Client: The target is nitrogen regulatory protein P-II: MKLITAIVKPAKVDDIKDALHEAGVHGMTVSEVRGFGRQKGHKEIYRGAEYTVDFISKARIEVLSDDDSYESILNLIVKTANTGAIGDGKIWVTNVDSVVRVRTGETGKEAL

The starting nanobody, numbered sequentially along its chain, is: QVQLVESGGGLVQAGGTLKLSCAASGSISGFYSLAWYRQAPGKQRELVASIISTGSTYYADSVKGRFTISKDNAENTLYLRMNSLKPEDTAVYYCKALRIGDYSLDRYWGQGTQVTVSS

Backbone model:
């Protein structure tokens, strides 16, 4: 079992949802987060030095997948989230030891 | 830009068969996915079946084993063969295409075709 976590521009969430839905992916969670990276932000002054420190709103998307499907889901999110600009985000994949559907107690692949 | 036109709907008795067609005004080979949705009165539009660029298909649980999605790239047409129809399949059926562009997702919808299943 895999967990795919994507940090993307908020404007791409609906596109990713639609593409995943038509690929047969039914479960997706979205949370609002803030991040910084190569994007420049507001200037701040600390102890006489000028810093640029700014958090930018992002969307965190999480998708559970089996081992056979995760790469195709990853690639679909990458393609759908791309704007060609700085701040398009990152995706990573982690192993998940157990998945349980809360309503039924189904485990593993059946819980997806 | 691309126009989708559904046909093949109508009135049929329960247990019957219909085949829906969706003709595209241009090539369908460049779409990421082609899909059939349906909307019954008072309900939200729901995904019925889809086929993606790899050829993989998806079916909603309510239609799995009864409906078959297919496409013909040469004729630029998407199909839905509906067997063992039930009154709960009564809805307007819509064709949809998704194109994943370099920086955009393009969505194309047909106007819909009515399917009515009498008991």
């Amino acid at each position: 079992m895999k967990l795919i976590t994507a940090i993307v521009k908020p404007a791409k969430v609906d596109d990713i949802k639609d593409a995943l839905h038509e690929a047969g992916v039914h479960g997706m969670t979205v949370s609002e987060v803030r991040g910084f990276g190569r994007q420049k932000g507001h200037k701040e002054i600390y102890r006489g030095a000028e810093y640029t420190v700014d958090f930018i709103s992002k969307a965190r998307i999480e998708v559970l997948s089996d081992d056979d499907s995760y790469e195709s889901i990853l690639n679909l999110i990458v393609k759908t989230a791309n704007t060609g600009a700085i701040g398009d985000g990152k995706i990573w994949v982690t192993n998940v030891d157990s998945v349980v559907r809360v309503r039924t107690g189904e485990t593993g692949k059946e819980a997806l | 830009q691309v126009q989708l036109v559904e046909s093949g709907g109508g009135l049929v008795q329960a247990g019957g068969t219909l085949k829906l067609s969706c003709a595209a005004s241009g090539s369908i080979s460049g779409f990421y996915s082609l899909a059939w949705y349906r909307q019954a009165p008072g309900k939200q539009r729901e995904l019925v079946a889809s086929i993606i660029s790899t050829g993989s298909t998806y079916y909603a649980d309510s239609v799995k084993g009864r409906f078959t999605i297919s496409k013909d790239n040469a004729e630029n047409t998407l199909y839905l063969r509906m067997n063992s129809l039930k009154p709960e399949d009564t809805a307007v059926y819509y064709c949809k295409a998704l194109r994943i562009g370099d920086y955009s997702l393009d969505r194309y919808w047909g106007q819909g075709t009515q399917v009515t299943v009498s008991s």

Consultant: Every structure and outcome here is a computed prediction, with no laboratory measurement behind it.

Client: What happens if the nanobody's CDR2 has tyrosine 58 to serine?

Consultant: The design ranks about the same, so the starting sequence remains the working design. Tyr58 rests against the target's Gly24 and His26, which the small serine hardly reaches. That ring contact seems dispensable here.

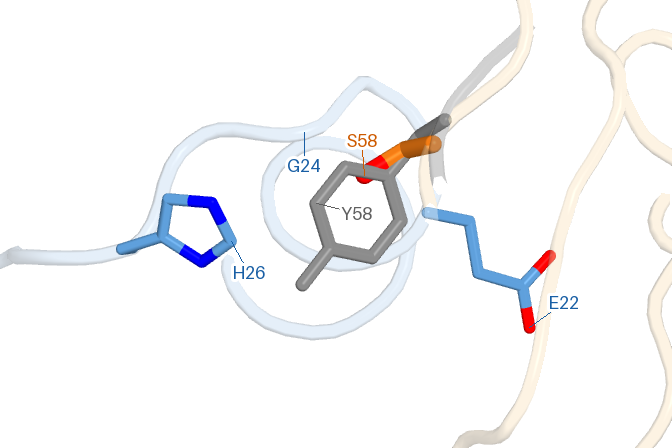
Tyrosine 58 to serine near Glu22, Gly24 and His26, with the old side chain gray, the new one orange and target residues blue. The close-ups each come from a single predicted structure, whose polar contacts are dashed; the description keeps to bonds found in a majority of the models.

Client: What about serine 50 to arginine, isoleucine 100 to leucine and leucine 105 to proline together?

Consultant: That ranks far worse and is dropped, with no reliable pose predicted. In the working design, Ser50 hydrogen-bonds to the backbone of the target's Glu22, while CDR3's Ile100 and Leu105 lie against the target's Lys79 and Asp15. Arginine may crowd the site, or proline may distort the loop.

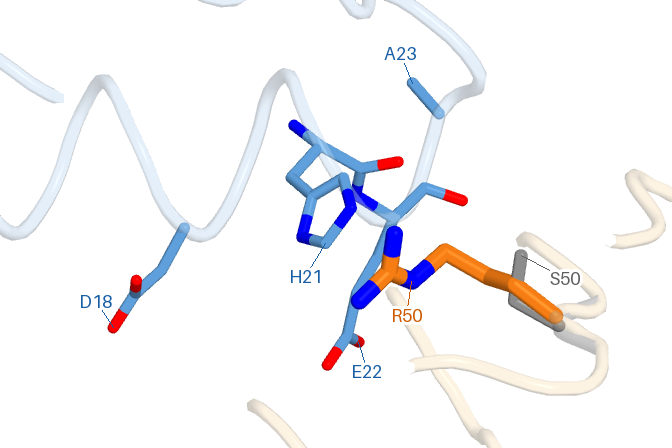
Serine 50 to arginine, laid onto the earlier pose near the target's Asp18, His21, Glu22 and Ala23.

Client: And tyrosine 32 to glutamate, in CDR1?

Consultant: It ranks better and becomes the working design. Tyr32 lies against the target's Ala19 and Leu76. Glutamate keeps the Leu76 contact and forms a salt bridge with Lys79, a plausible source of the gain. Elsewhere, the nanobody's Tyr58 trades the target's His26 for a hydrogen bond to the Ala23 backbone, and its Leu105 gains a backbone hydrogen bond to Asp15.

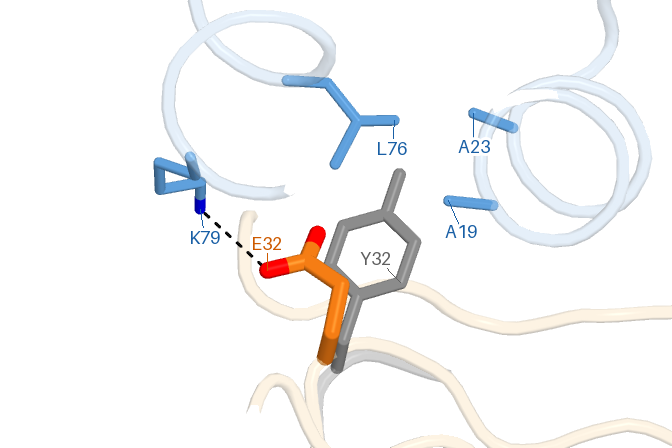
Tyrosine 32 to glutamate beside the target's Ala19, Ala23, Leu76 and Lys79.

Client: How do serine 33 to alanine, leucine 98 to tyrosine and arginine 107 to asparagine fare?

Consultant: Far worse, and the model cannot place the nanobody with confidence. Alanine lacks the hydroxyl that Ser33 offers the target's Glu22, and tyrosine adds bulk where Leu98 meets that same residue. Asparagine cannot make Arg107's salt bridges to the target's Asp15 and Asp18. Any of these could matter, and none is kept.

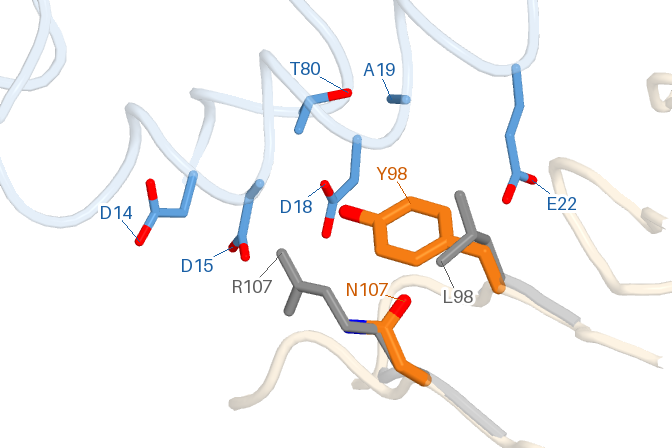
Leucine 98 to tyrosine and arginine 107 to asparagine, laid onto the earlier pose near the target's Asp15, Asp18 and Glu22.

Client: What does serine 56 to arginine do?

Consultant: The ranking holds level, and the working design stays. Ser56, in CDR2, has no steady partner, and the longer arginine only grazes the target's Ser69 and Ser72.

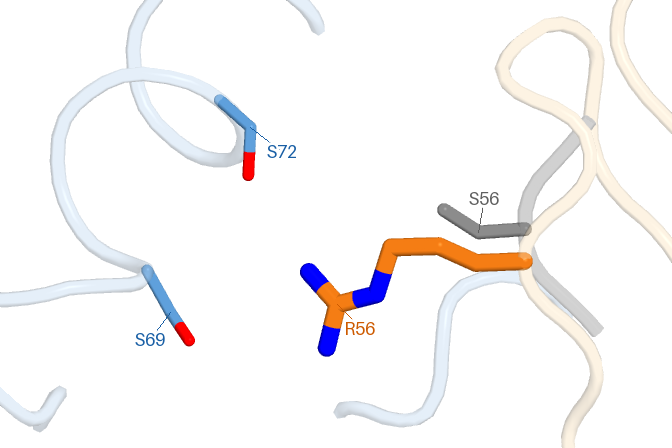
Serine 56 to arginine near the target's Ser69 and Ser72.

Client: And serine 104 to aspartate, in CDR3?

Consultant: This one ranks worse and is set aside. Ser104 brushes the target's Lys12 and Asp15, while aspartate brushes only Lys12, without a salt bridge. A negative charge near Asp15 may be unwelcome, though such faint contacts explain little.

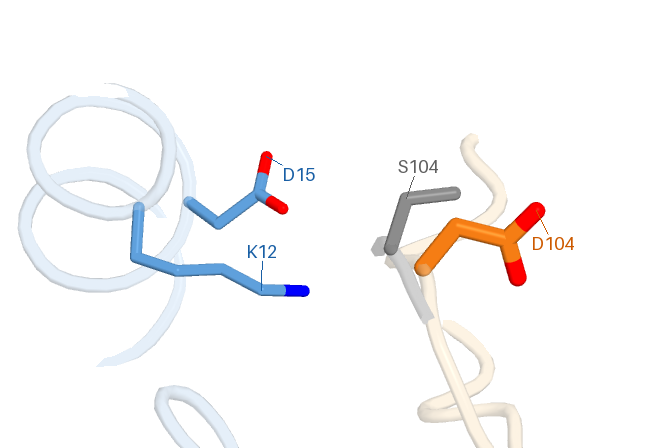
Serine 104 to aspartate near the target's Lys12 and Asp15.

Client: What about serine 53 to aspartate, in CDR2?

Consultant: It ranks about level and is not adopted. A glancing contact with the target's Lys79 becomes a salt bridge. The nanobody's Glu32 already pairs with that lysine, so another acid may add little.

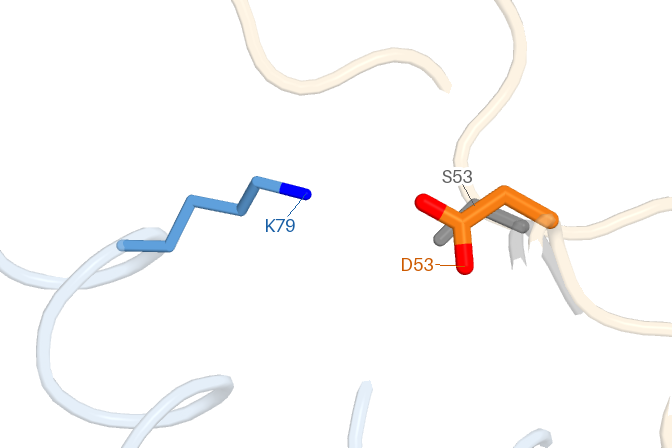
Serine 53 to aspartate beside the target's Lys79.

Client: Suppose we combine serine 33 to histidine, isoleucine 52 to arginine and arginine 107 to lysine?

Consultant: The design ranks far worse, has no dependable pose and is discarded. Histidine needs more room than Ser33 beside the target's Glu22, and arginine puts a charge where Ile52 meets the nonpolar Ala23. Lysine stays positive but may not span the target's Asp15 and Asp18 as arginine does.

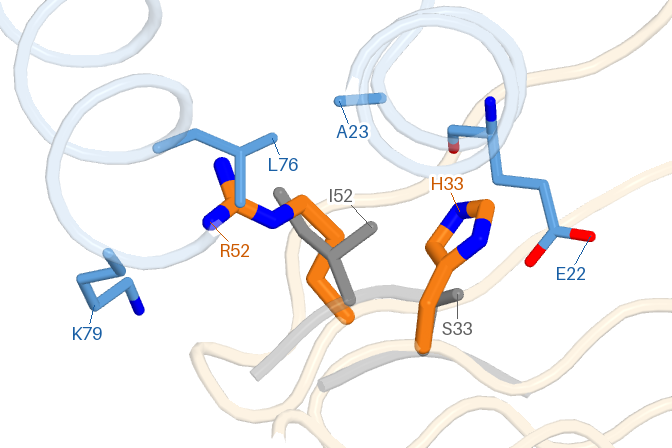
Isoleucine 52 to arginine and serine 33 to histidine, laid onto the earlier pose near the target's Glu22, Ala23, Leu76 and Lys79.

Client: And serine 33 to methionine, isoleucine 52 to leucine and arginine 107 to asparagine?

Consultant: Far worse again, with the placement uncertain, so the working design stands. Leucine is a mild change against the target's Ala23. I suspect the loss of the hydroxyl facing Glu22 or of the charge facing Asp15 and Asp18, but their effects cannot be separated.

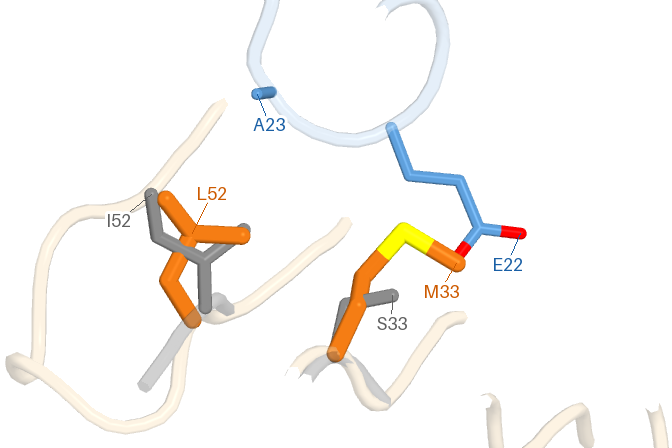
Isoleucine 52 to leucine and serine 33 to methionine, laid onto the earlier pose near the target's Glu22 and Ala23.

Client: What comes of isoleucine 52 to arginine, tyrosine 58 to aspartate, leucine 98 to alanine and tyrosine 103 to arginine?

Consultant: They rank far worse and are left behind, with no trustworthy pose. Ile52, Tyr58 and Leu98 cover the target's stretch from Glu22 to Gly24, and charged or tiny replacements probably cover it poorly. Tyr103 hydrogen-bonds through its backbone to the target's Lys12, which could repel an arginine.

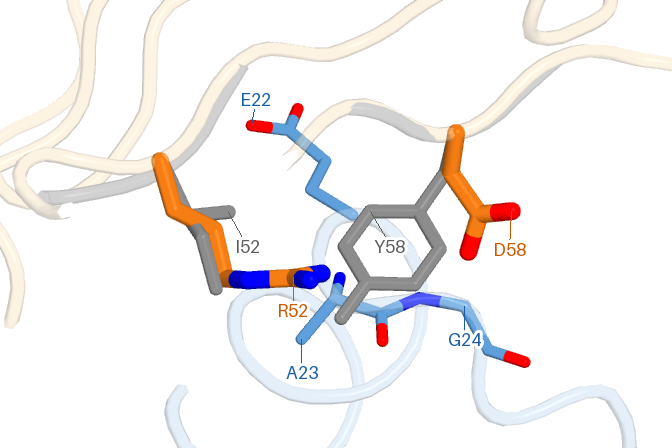
Isoleucine 52 to arginine and tyrosine 58 to aspartate, laid onto the earlier pose near the target's Glu22, Ala23 and Gly24.

Client: How about serine 53 to aspartate, tyrosine 58 to lysine, leucine 98 to threonine and arginine 107 to tyrosine?

Consultant: This ranks far worse and is dropped too, as no convincing pose emerges. Asp53 is tolerated alone, so suspicion falls on the others. Lysine removes the ring lying on the target's Ala23 and Gly24, threonine shortens the reach toward Glu22, and tyrosine offers Asp15 and Asp18 no charge.

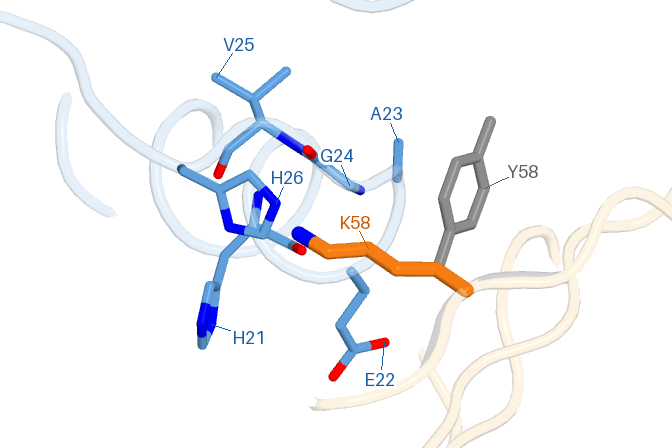
Tyrosine 58 to lysine, laid onto the earlier pose along the target's His21 to His26.

Client: And glutamate 32 to arginine, leucine 105 to alanine and arginine 107 to lysine?

Consultant: The ranking is far worse and the pose unresolved, so nothing carries forward. Arginine would face the target's Lys79 with a like charge where Glu32 makes a salt bridge. The other swaps may also loosen CDR3's hold on the target's Asp15 and Asp18.

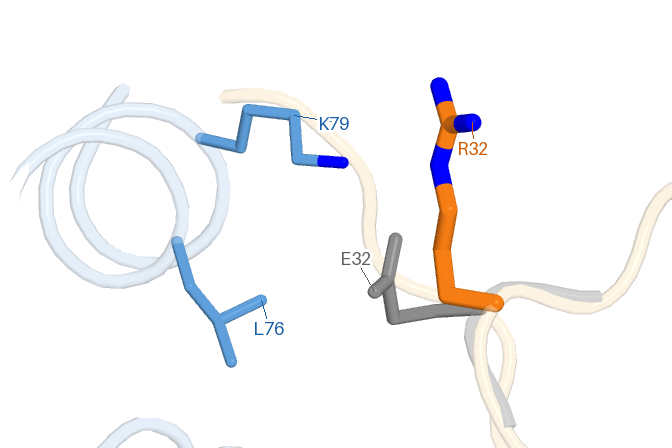
Glutamate 32 to arginine, laid onto the earlier pose near the target's Leu76 and Lys79.

Client: What about phenylalanine 31 to methionine, glutamate 32 to leucine and threonine 54 to aspartate?

Consultant: This ranks better and is the new working design. Leu32 gives up the salt bridge but nestles against the target's Leu76 and Lys79, whose long stem is nonpolar. Asp54 hydrogen-bonds to the target's Ser72, where threonine has no steady partner. Position 31 makes no lasting contact either way. The nanobody's Ser53 now hydrogen-bonds to Lys79, and its Leu105 reaches the target's Thr80. No single swap can take the credit, but position 32 evidently need not be acidic.

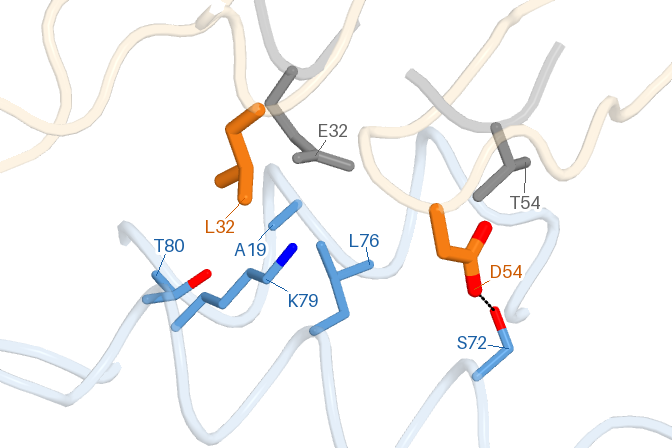
Glutamate 32 to leucine and threonine 54 to aspartate near the target's Ser72, Leu76 and Lys79.

Client: And serine 50 to arginine, tyrosine 58 to tryptophan and leucine 98 to tyrosine?

Consultant: They rank far worse, leave no credible pose and are not kept. Ser50 and Leu98 touch the target's Glu22, and Tyr58 lies on Ala23 and Gly24. Every replacement is larger, so crowding is a reasonable guess.

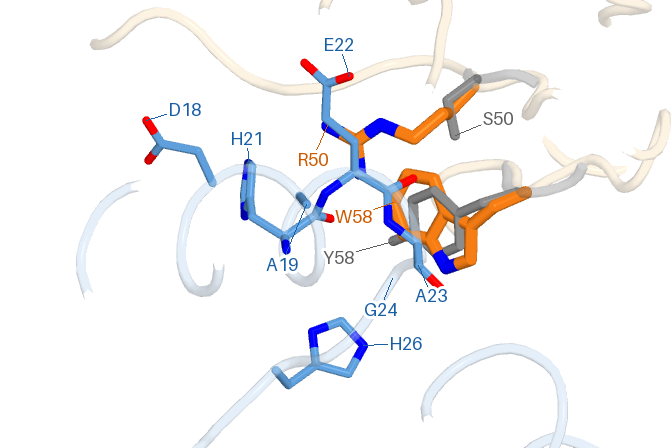
Tyrosine 58 to tryptophan and serine 50 to arginine, laid onto the earlier pose near the target's Glu22, Ala23, Gly24 and His26.

Client: What happens with serine 53 to aspartate, serine 56 to arginine, leucine 98 to methionine and serine 104 to aspartate?

Consultant: The combination ranks better and takes over as the working design. Asp53 turns a hydrogen bond with the target's Lys79 into a salt bridge, perhaps more useful with Glu32 gone. Arg56 now hydrogen-bonds to the target's Ser69 and the Asp68 backbone. Flexible Met98 keeps leucine's contact with Glu22 and also reaches Asp18. Asp104 sits near the like-charged Asp15 and ranks worse alone, so it may be a cost the others offset. Their individual shares are unknown.

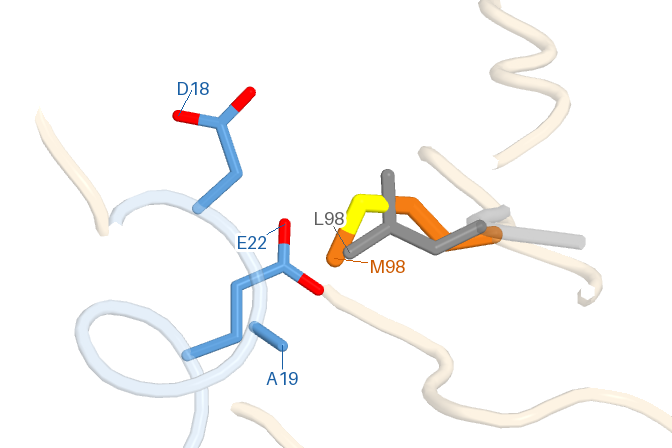
Leucine 98 to methionine beside the target's Asp18, Ala19 and Glu22.

Client: And serine 33 to proline, aspartate 54 to glycine, tyrosine 103 to arginine and arginine 107 to threonine?

Consultant: That ranks far worse and is rejected, with no settled pose. It removes the side chains that bond to the target's Glu22, Ser72, Asp15 and Asp18, and brings a positive charge toward Lys12. Any of these may contribute.

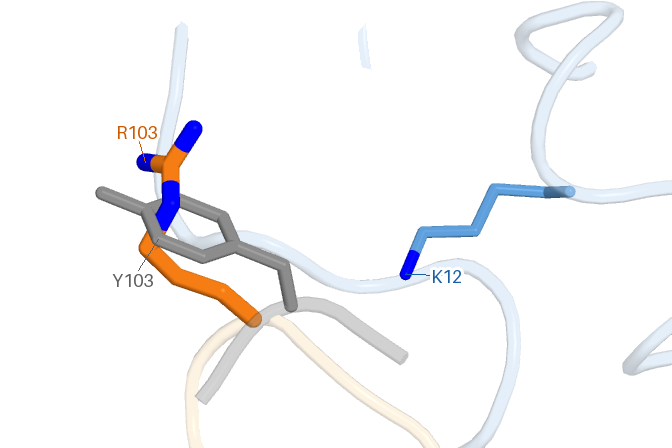
Tyrosine 103 to arginine, laid onto the earlier pose near the target's Lys12.

Client: Which design comes out best overall?

Consultant: The one carrying Met31, Leu32, Asp53, Asp54, Arg56, Met98 and Asp104. It ranks far better than the start, with a confidently predicted interface. Its sequence is: QVQLVESGGGLVQAGGTLKLSCAASGSISGMLSLAWYRQAPGKQRELVASIIDDGRTYYADSVKGRFTISKDNAENTLYLRMNSLKPEDTAVYYCKAMRIGDYDLDRYWGQGTQVTVSS

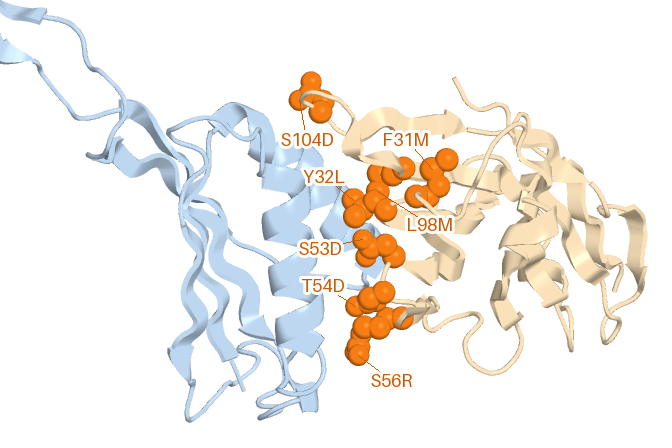
The whole final complex, with the target pale blue, the nanobody pale orange and side chains that differ from the start as orange spheres.

Client: So what does this target want from a binder?

Consultant: The predictions favor surrounding the target's Glu22 with hydrogen bonds from the nanobody's Ser33, Tyr37 and Ser50, a salt bridge from Lys96, and nonpolar contact from Leu47 and leucine or methionine at 98. They favor arginine at 107 for the target's Asp15 and Asp18, with Leu105 alongside.

Around the target's Ala23, Leu76 and Lys79, they favor the nanobody's Ile52 and Ile100, leucine or glutamate at 32, and an acid within reach of Lys79. The nanobody's Asp54 and Arg56 extend the hydrogen bonding to the target's Ser72, Ser69 and Asp68, while position 58 tolerates serine.

Avoid crowding Glu22, replacing Ser33 or Arg107, or facing the target's Lys12 and Lys79 with positive charges, though these cautions rest on combined swaps. An acid at 104, beside the target's Asp15, ranks worse alone and is worth questioning even in the best design.